Biochemist: The site on this DUF2190 family protein is mostly loops, mixing charged and polar groups with a few hydrophobic side chains. How does a nanobody compete with water for such a surface?

The target is: MRLSDGKKIVATVPTGGFKKDVPCLLGALLVVPNFTAAAGDTAVCYTQGHFDGPIKTGDSVSFESEAAYFKNGEFTKTKPTASGDLSQPVGVFIDSGVLLTGGVLTEFVT

The starting nanobody is: EVQLVESGGGVVQPGRSLRLSCAASGFTLSKYYMHWVRQAPGKGLEWIGNIDDDGDAVYNPSLKSLVTISRDDSTNTLYLQMNSLRAEDTAIYYCARGRGPYYYGEPQDGFESWGKGTLVTVSS

Predicted starting complex, target first:
Amino acid sequence: MRLSDGKKIVATVPTGGFKKDVPCLLGALLVVPNFTAAAGDTAVCYTQGHFDGPIKTGDSVSFESEAAYFKNGEFTKTKPTASGDLSQPVGVFIDSGVLLTGGVLTEFVT
Amino acid sequence: EVQLVESGGGVVQPGRSLRLSCAASGFTLSKYYMHWVRQAPGKGLEWIGNIDDDGDAVYNPSLKSLVTISRDDSTNTLYLQMNSLRAEDTAIYYCARGRGPYYYGEPQDGFESWGKGTLVTVSS
Repeated sequence: MRLSDGKKIVATVPTGGFKKDVPCLLGALLVVPNFTAAAGDTAVCYTQGHFDGPIKTGDSVSFESEAAYFKNGEFTKTKPTASGDLSQPVGVFIDSGVLLTGGVLTEFVT
Repeated sequence: EVQLVESGGGVVQPGRSLRLSCAASGFTLSKYYMHWVRQAPGKGLEWIGNIDDDGDAVYNPSLKSLVTISRDDSTNTLYLQMNSLRAEDTAIYYCARGRGPYYYGEPQDGFESWGKGTLVTVSS
């Protein structure tokens, strides 16, 4: 049985809450909340799509399909290296934004 | 051994500013996410923000205009600057070494070690 088209999911909002359009990790998935919501609420979030940010200030991104990483609440072209950082891409920089590919995110810096 | 020692707490009047320090030993601050959290009387832990290996800070959106996190790598010391203090800012403030960045998750699950805290009381 198909539950949805998979572009959006309904999730239980984690501690700290969702803020509309601010990406966060939900387990092994990067999601973009559709609404600001409090921890414990049920809320819709995007699992994929083309988003305008947030992009790390000072990155000189050319938007030519280069790999996009997610570090501490922002997209960056620089592969993160701090202990506990997500060390795999989450999408690509293209057309003045980030296209999220919806992959499974399990590679972290040790 | 990893140690984190907070200091700079005390009684302060509303509207004033206060800077807290966290002296770290046994590791290099700049390899880790370092966090500030607080616990008001009778409340759960509230994440204030973090600072990454590059010195870039991310803050709890509800506190962003009131706090600044910084780090001095030469003294291996983490700082929390708090401005325009209010009675609701009365809490025990902790610094913590993170397992990684904090993404709106549960503060206690995201930390490898933390200090004993420093009490800030905002009172006239």

Structural biologist: It has to compensate for the water it displaces with complementary charges, hydrogen bonds and close packing. All the structures and binding effects here are computed, with none measured at the bench. Numbering runs sequentially along each chain and follows no antibody scheme.

Biochemist: In the binder's CDR2, D52 rests against target K71. Is the binder improved by D52Q?

Structural biologist: It appears not; predicted binding worsens. The candidate has no reliable placement on the target, so its contacts are unknown. A short, negative side chain may suit the neighboring lysine better than a longer, neutral one. We keep D52.

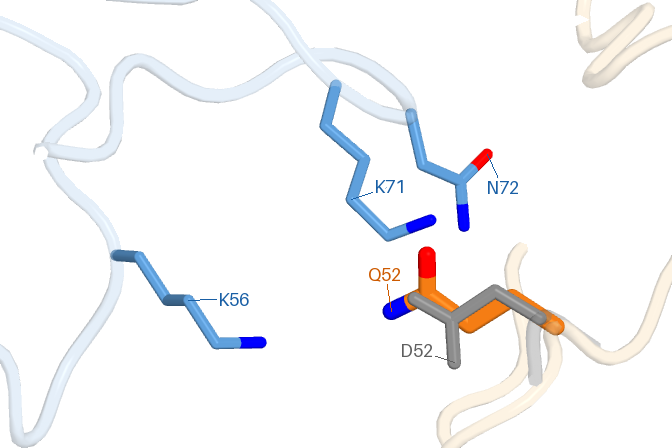
D52Q near target K56, K71 and N72, with the old side chain gray, the new one orange and target residues blue. Each close-up shows one of several predicted models, with close polar atoms joined by dashes; the text follows the consensus of the predictions, so the two can differ.

Biochemist: Y33 in CDR1 hydrogen-bonds to target K71 and D85 and lies against N72, A82 and D85. Does Y33K bind more tightly or more loosely than the working design?

Structural biologist: More loosely, by prediction, and with no convincing bound arrangement. Lysine could in principle pair with target D85, but probably cannot replace the ring's broad packing surface.

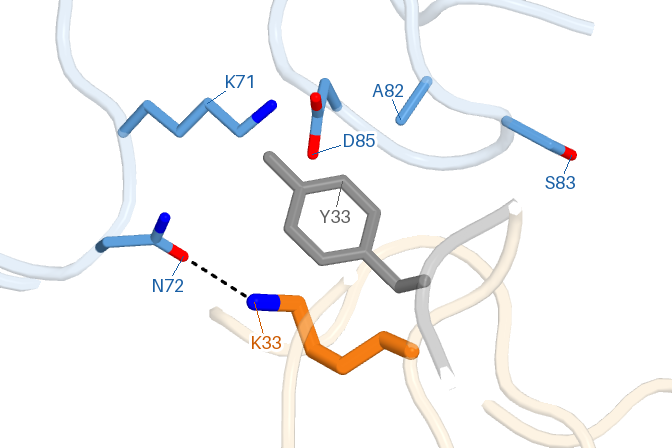
Y33K beside target K71, N72, A82 and D85.

Biochemist: K31 in CDR1 shares a backbone hydrogen bond with target S83. In CDR3, Y104 grazes target P14 and T15, and G105 grazes T15. With K31I, Y104S and G105S, would binding suffer?

Structural biologist: Yes, it is expected to suffer, and no dependable complex emerges. Altered loop shapes could be responsible, but I cannot separate the three replacements.

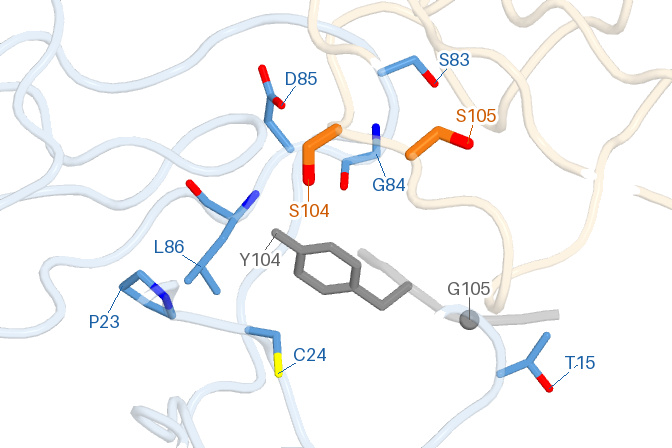
Y104S and G105S overlaid on the earlier pose, near target T15, P23 and G84.

Biochemist: In CDR3, P101 sits against target N72, Y102 brushes it, and Q108 has no lasting contact. In what direction would P101G, Y102R and Q108M move binding?

Structural biologist: Upward, in the predictions, so this becomes the working design. G101 forms a backbone hydrogen bond with target G84, while R102 and M108 have no steady partner and binder Y33 loses its bond to target K71. Glycine offers flexibility and the backbone NH that proline lacks, which may help, although the credit belongs to the set.

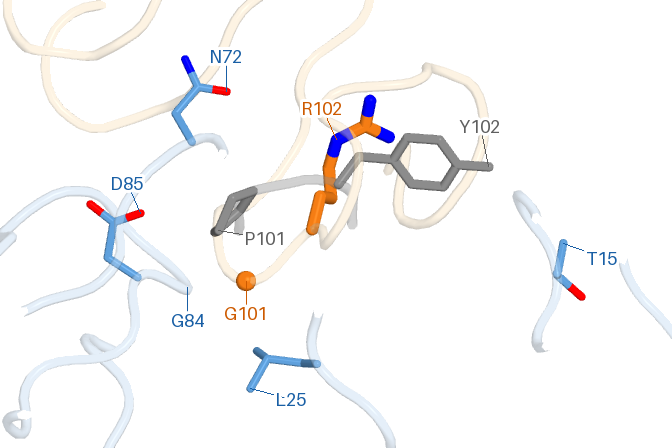
Y102R and P101G with target T15, L25, N72 and G84.

Biochemist: V58 in CDR2 just reaches target N72, and P107 in CDR3 has no persistent contact. Do V58G and P107D weaken or strengthen binding?

Structural biologist: They strengthen predicted binding, and both carry forward. D107 meets target T15, and binder Y104 settles against target N72 and G73. Removing proline may let CDR3 rearrange, or removing valine may make room; either could contribute.

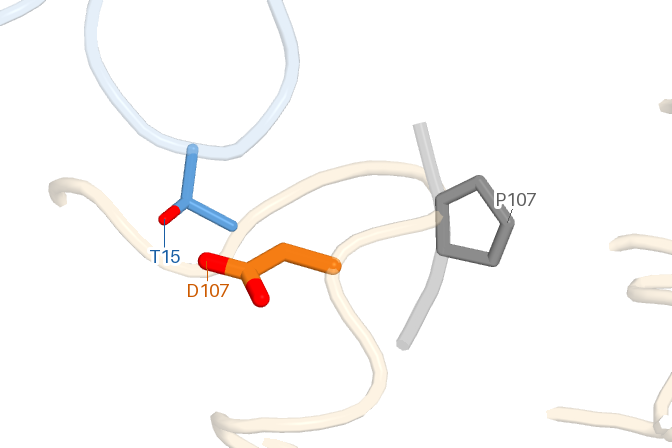
P107D beside target T15.

Biochemist: In CDR3, R99 lightly touches target S83 and G84, and G100 bonds backbone to backbone with S83. Is the binder improved by R99Q with G100R?

Structural biologist: It appears not; computed binding is far worse, with no credible docking. Arginine may crowd the close backbone approach that glycine permits, though losing R99 could also matter.

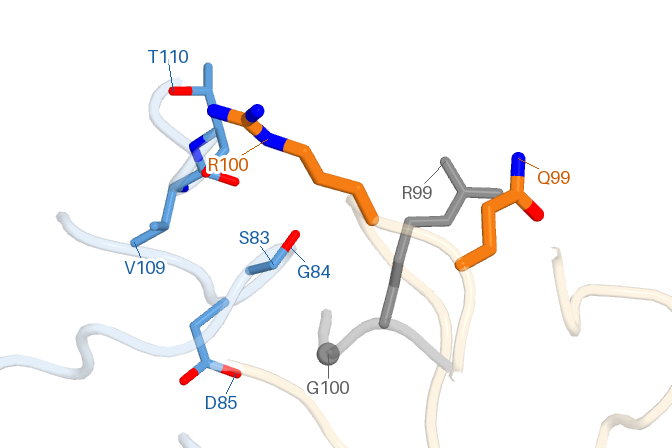
G100R and R99Q overlaid on the earlier pose, near target S83, G84 and V109.

Biochemist: Binder Y33 still contacts target N72 and A82 and hydrogen-bonds to D85. Would Y33D bind more tightly or more loosely?

Structural biologist: Far more loosely, the prediction says, and its position is unresolved. Aspartate removes the ring and would bring negative charge near target D85. Since lysine also fares poorly, lost tyrosine contacts are the likelier common cause.

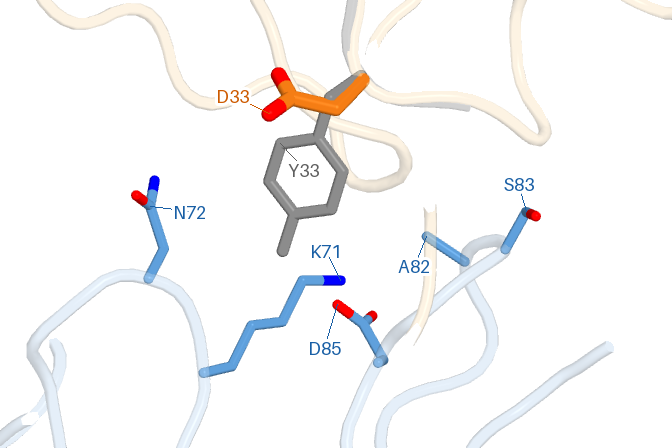
Y33D overlaid on the earlier pose, among target K71, N72, A82 and D85.

Biochemist: Suppose Y33T replaces that same ring while G100S replaces the glycine bonded to target S83. Would binding suffer?

Structural biologist: Yes, modelled binding falls sharply, leaving no trustworthy structure. Threonine has a hydroxyl but lacks tyrosine's reach, and serine may restrict the backbone at binder position 100. Their shares of the loss are unknown.

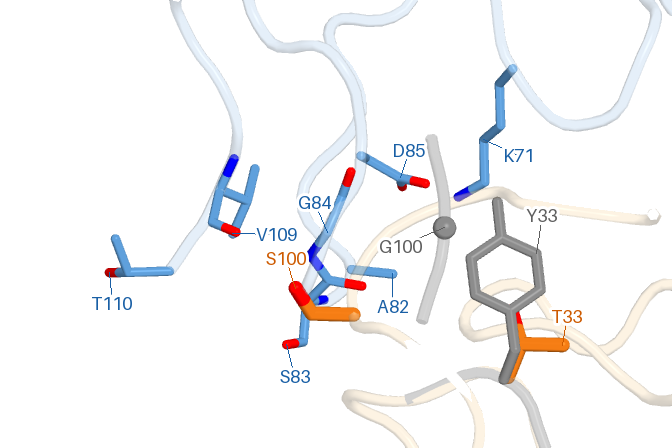
Y33T and G100S overlaid on the earlier pose, near target A82, S83, G84 and D85.

Biochemist: Binder K31 and G100 both bond to the backbone of target S83, while Y104 lies on target N72 and G73. Which way would K31Y, G100N and Y104L move binding?

Structural biologist: Steeply downward, as computed, without a well-defined complex. Losing G100 is again a plausible cause, since glycine adopts backbone angles that others find difficult, but the accompanying replacements prevent a firm assignment.

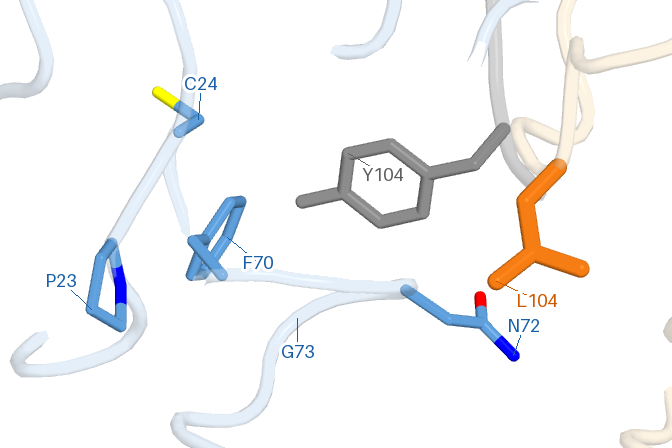
Y104L overlaid on the earlier pose, near target F70, N72 and G73.

Biochemist: Does Y33L alone, at the ring contacting target N72, A82 and D85, weaken or strengthen binding?

Structural biologist: It greatly weakens predicted binding, and the candidate cannot be placed with confidence. Hydrophobic bulk seems insufficient. The site probably favors tyrosine's flat ring together with a hydroxyl that reaches target D85.

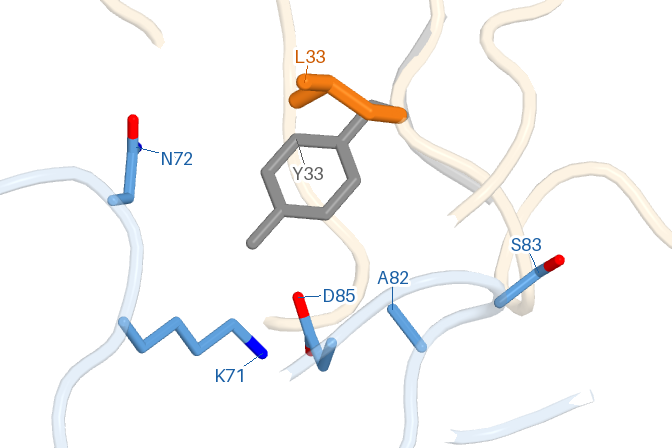
Y33L overlaid on the earlier pose, beside target N72, A82 and D85.

Biochemist: Binder Y104 leans on target N72 and G73. Is the binder improved by Y104Q?

Structural biologist: It appears not; expected binding stays about the same, so we retain Y104. Q104 only skims target F70, while binder R102 trades contact with target L25 for F108. The ring seems dispensable here, perhaps because the loop adjusts.

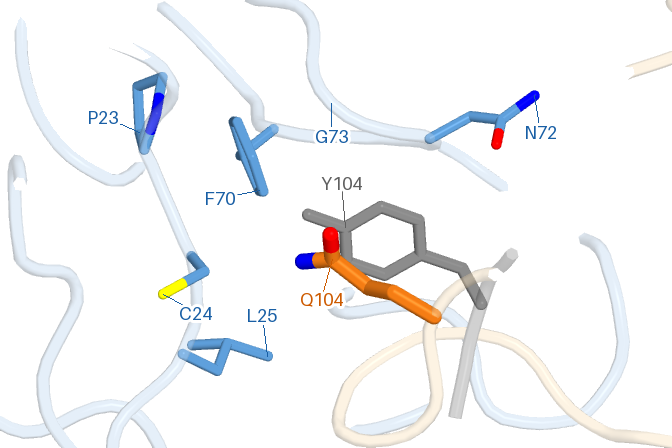
Y104Q with target L25, F70, N72 and G73.

Biochemist: L29 in CDR1 has no regular contact with the target. Does L29F bind more tightly or more loosely than the working design?

Structural biologist: More tightly, by prediction, and it joins the working design. F29 has no regular target contact either. Elsewhere, binder Y104 gains packing against target F70, and binder D107 hydrogen-bonds to target T15 and touches G16. The larger ring may support the loops from within, but direct contacts don't explain its effect.

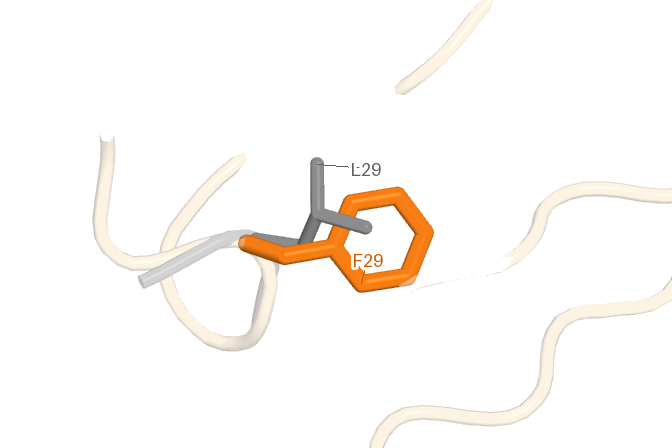
L29F, with no target residue close enough to be drawn.

Biochemist: Y32 in CDR1 presses against target S83. If Y32L were made, would binding suffer?

Structural biologist: Yes, computed binding suffers. L32 scarcely reaches S83, and the binder shifts. Its D52 gains a salt bridge to target K71, and its D53 gains hydrogen bonds to target T81 and A82. However, its D54 loses the salt bridge to target K56, while its D52 loses packing and its D56 a backbone hydrogen bond at target N72. The ring may help hold a more favorable orientation, so Y32 stays.

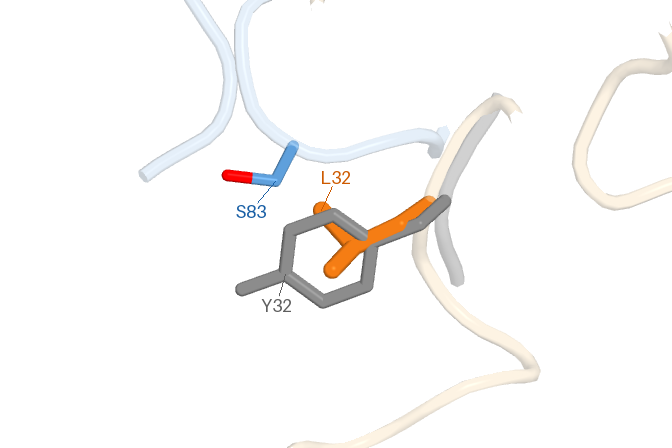
Y32L beside target S83.

Biochemist: Binder K31 bonds to target S83, Y33 contacts target N72, A82 and D85, and D107 engages target T15 and G16. In what direction would K31D, Y33T and D107P move binding?

Structural biologist: Far downward in the prediction, with no reliable bound geometry. Losing Y33 could suffice, given the single replacements there, although reversing a charge and restoring proline may add to the cost.

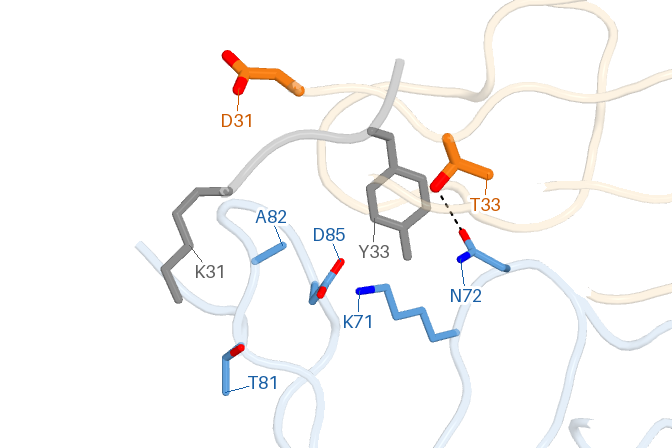
Y33T and K31D near target K71, N72, A82 and D85.

Biochemist: N50 in CDR2 hydrogen-bonds to target N72, and binder G100 to the backbone of target S83. Do N50I and G100H weaken or strengthen binding?

Structural biologist: They are predicted to weaken it severely, and the contacts become uncertain. Isoleucine's side chain cannot hydrogen-bond, and histidine may not fit where glycine does. Neither is tested alone.

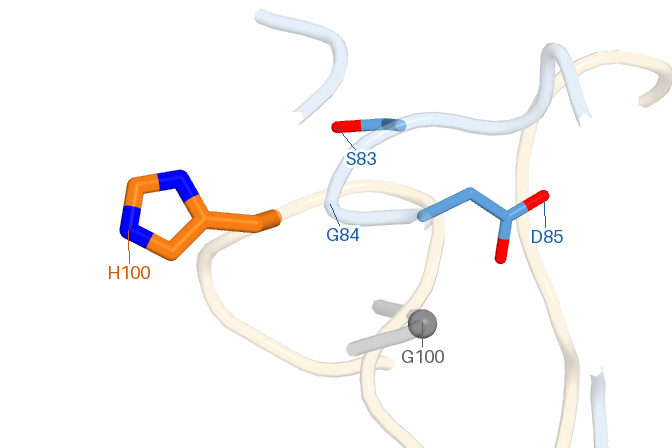
G100H overlaid on the earlier pose, near target S83, G84 and D85.

Biochemist: In CDR3, R102 now hydrogen-bonds to target T15 and rests on L25, E106 forms a salt bridge with target K19, and G110 has no stable contact. Is the binder improved by R102Y, E106Y and G110S?

Structural biologist: It appears not; modelled binding worsens. Y102 keeps only the contact with target L25, and neither Y106 nor S110 finds a steady partner. Binder Y104 loses target G73, and binder D107 loses its hydrogen bond to target T15 and its contact with G16. The missing polar interactions probably contribute.

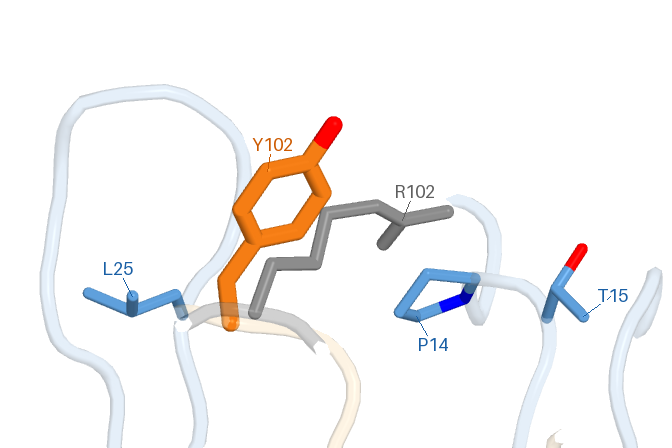
R102Y near target P14, T15 and L25.

Biochemist: Which design comes out best overall?

Structural biologist: The one carrying L29F, V58G, P101G, Y102R, P107D and Q108M. It is predicted to bind far better than the start, with moderate confidence in its interface.

Its sequence is: EVQLVESGGGVVQPGRSLRLSCAASGFTFSKYYMHWVRQAPGKGLEWIGNIDDDGDAGYNPSLKSLVTISRDDSTNTLYLQMNSLRAEDTAIYYCARGRGGRYYGEDMDGFESWGKGTLVTVSS

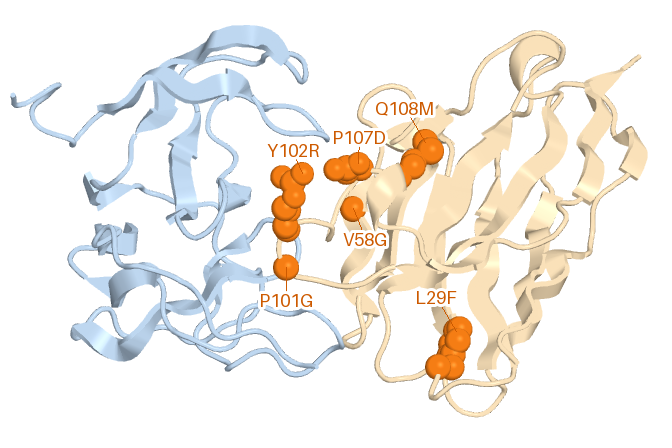
The whole final complex, with the target pale blue, the binder pale orange and side chains that differ from the start as orange spheres.

Biochemist: So what does this target want from a binder?

Structural biologist: The predictions favor a close backbone fit to target S83 and G84, supplied by binder K31, G100 and G101, with Y32 and R99 packed alongside. They strongly favor tyrosine at binder position 33, spanning target N72, A82 and D85. In CDR2, the modelled interface uses short polar and acidic side chains: N50 bonds to target N72, D52 and D53 meet target K71, and D54 and D56 pair with target K56.

In CDR3, the favored design has R102 and D107 hydrogen-bonding to target T15 and E106 pairing with target K19, while position 104 accepts tyrosine or glutamine. Away from the interface, phenylalanine is preferred to leucine at binder position 29.

The predictions argue against charged or aliphatic replacements for the binder's Y33, leucine at 32 and glutamine at 52. They also discourage adding a side chain at 100 or trading CDR3's charged contacts for aromatic rings, though that evidence comes only from combined replacements.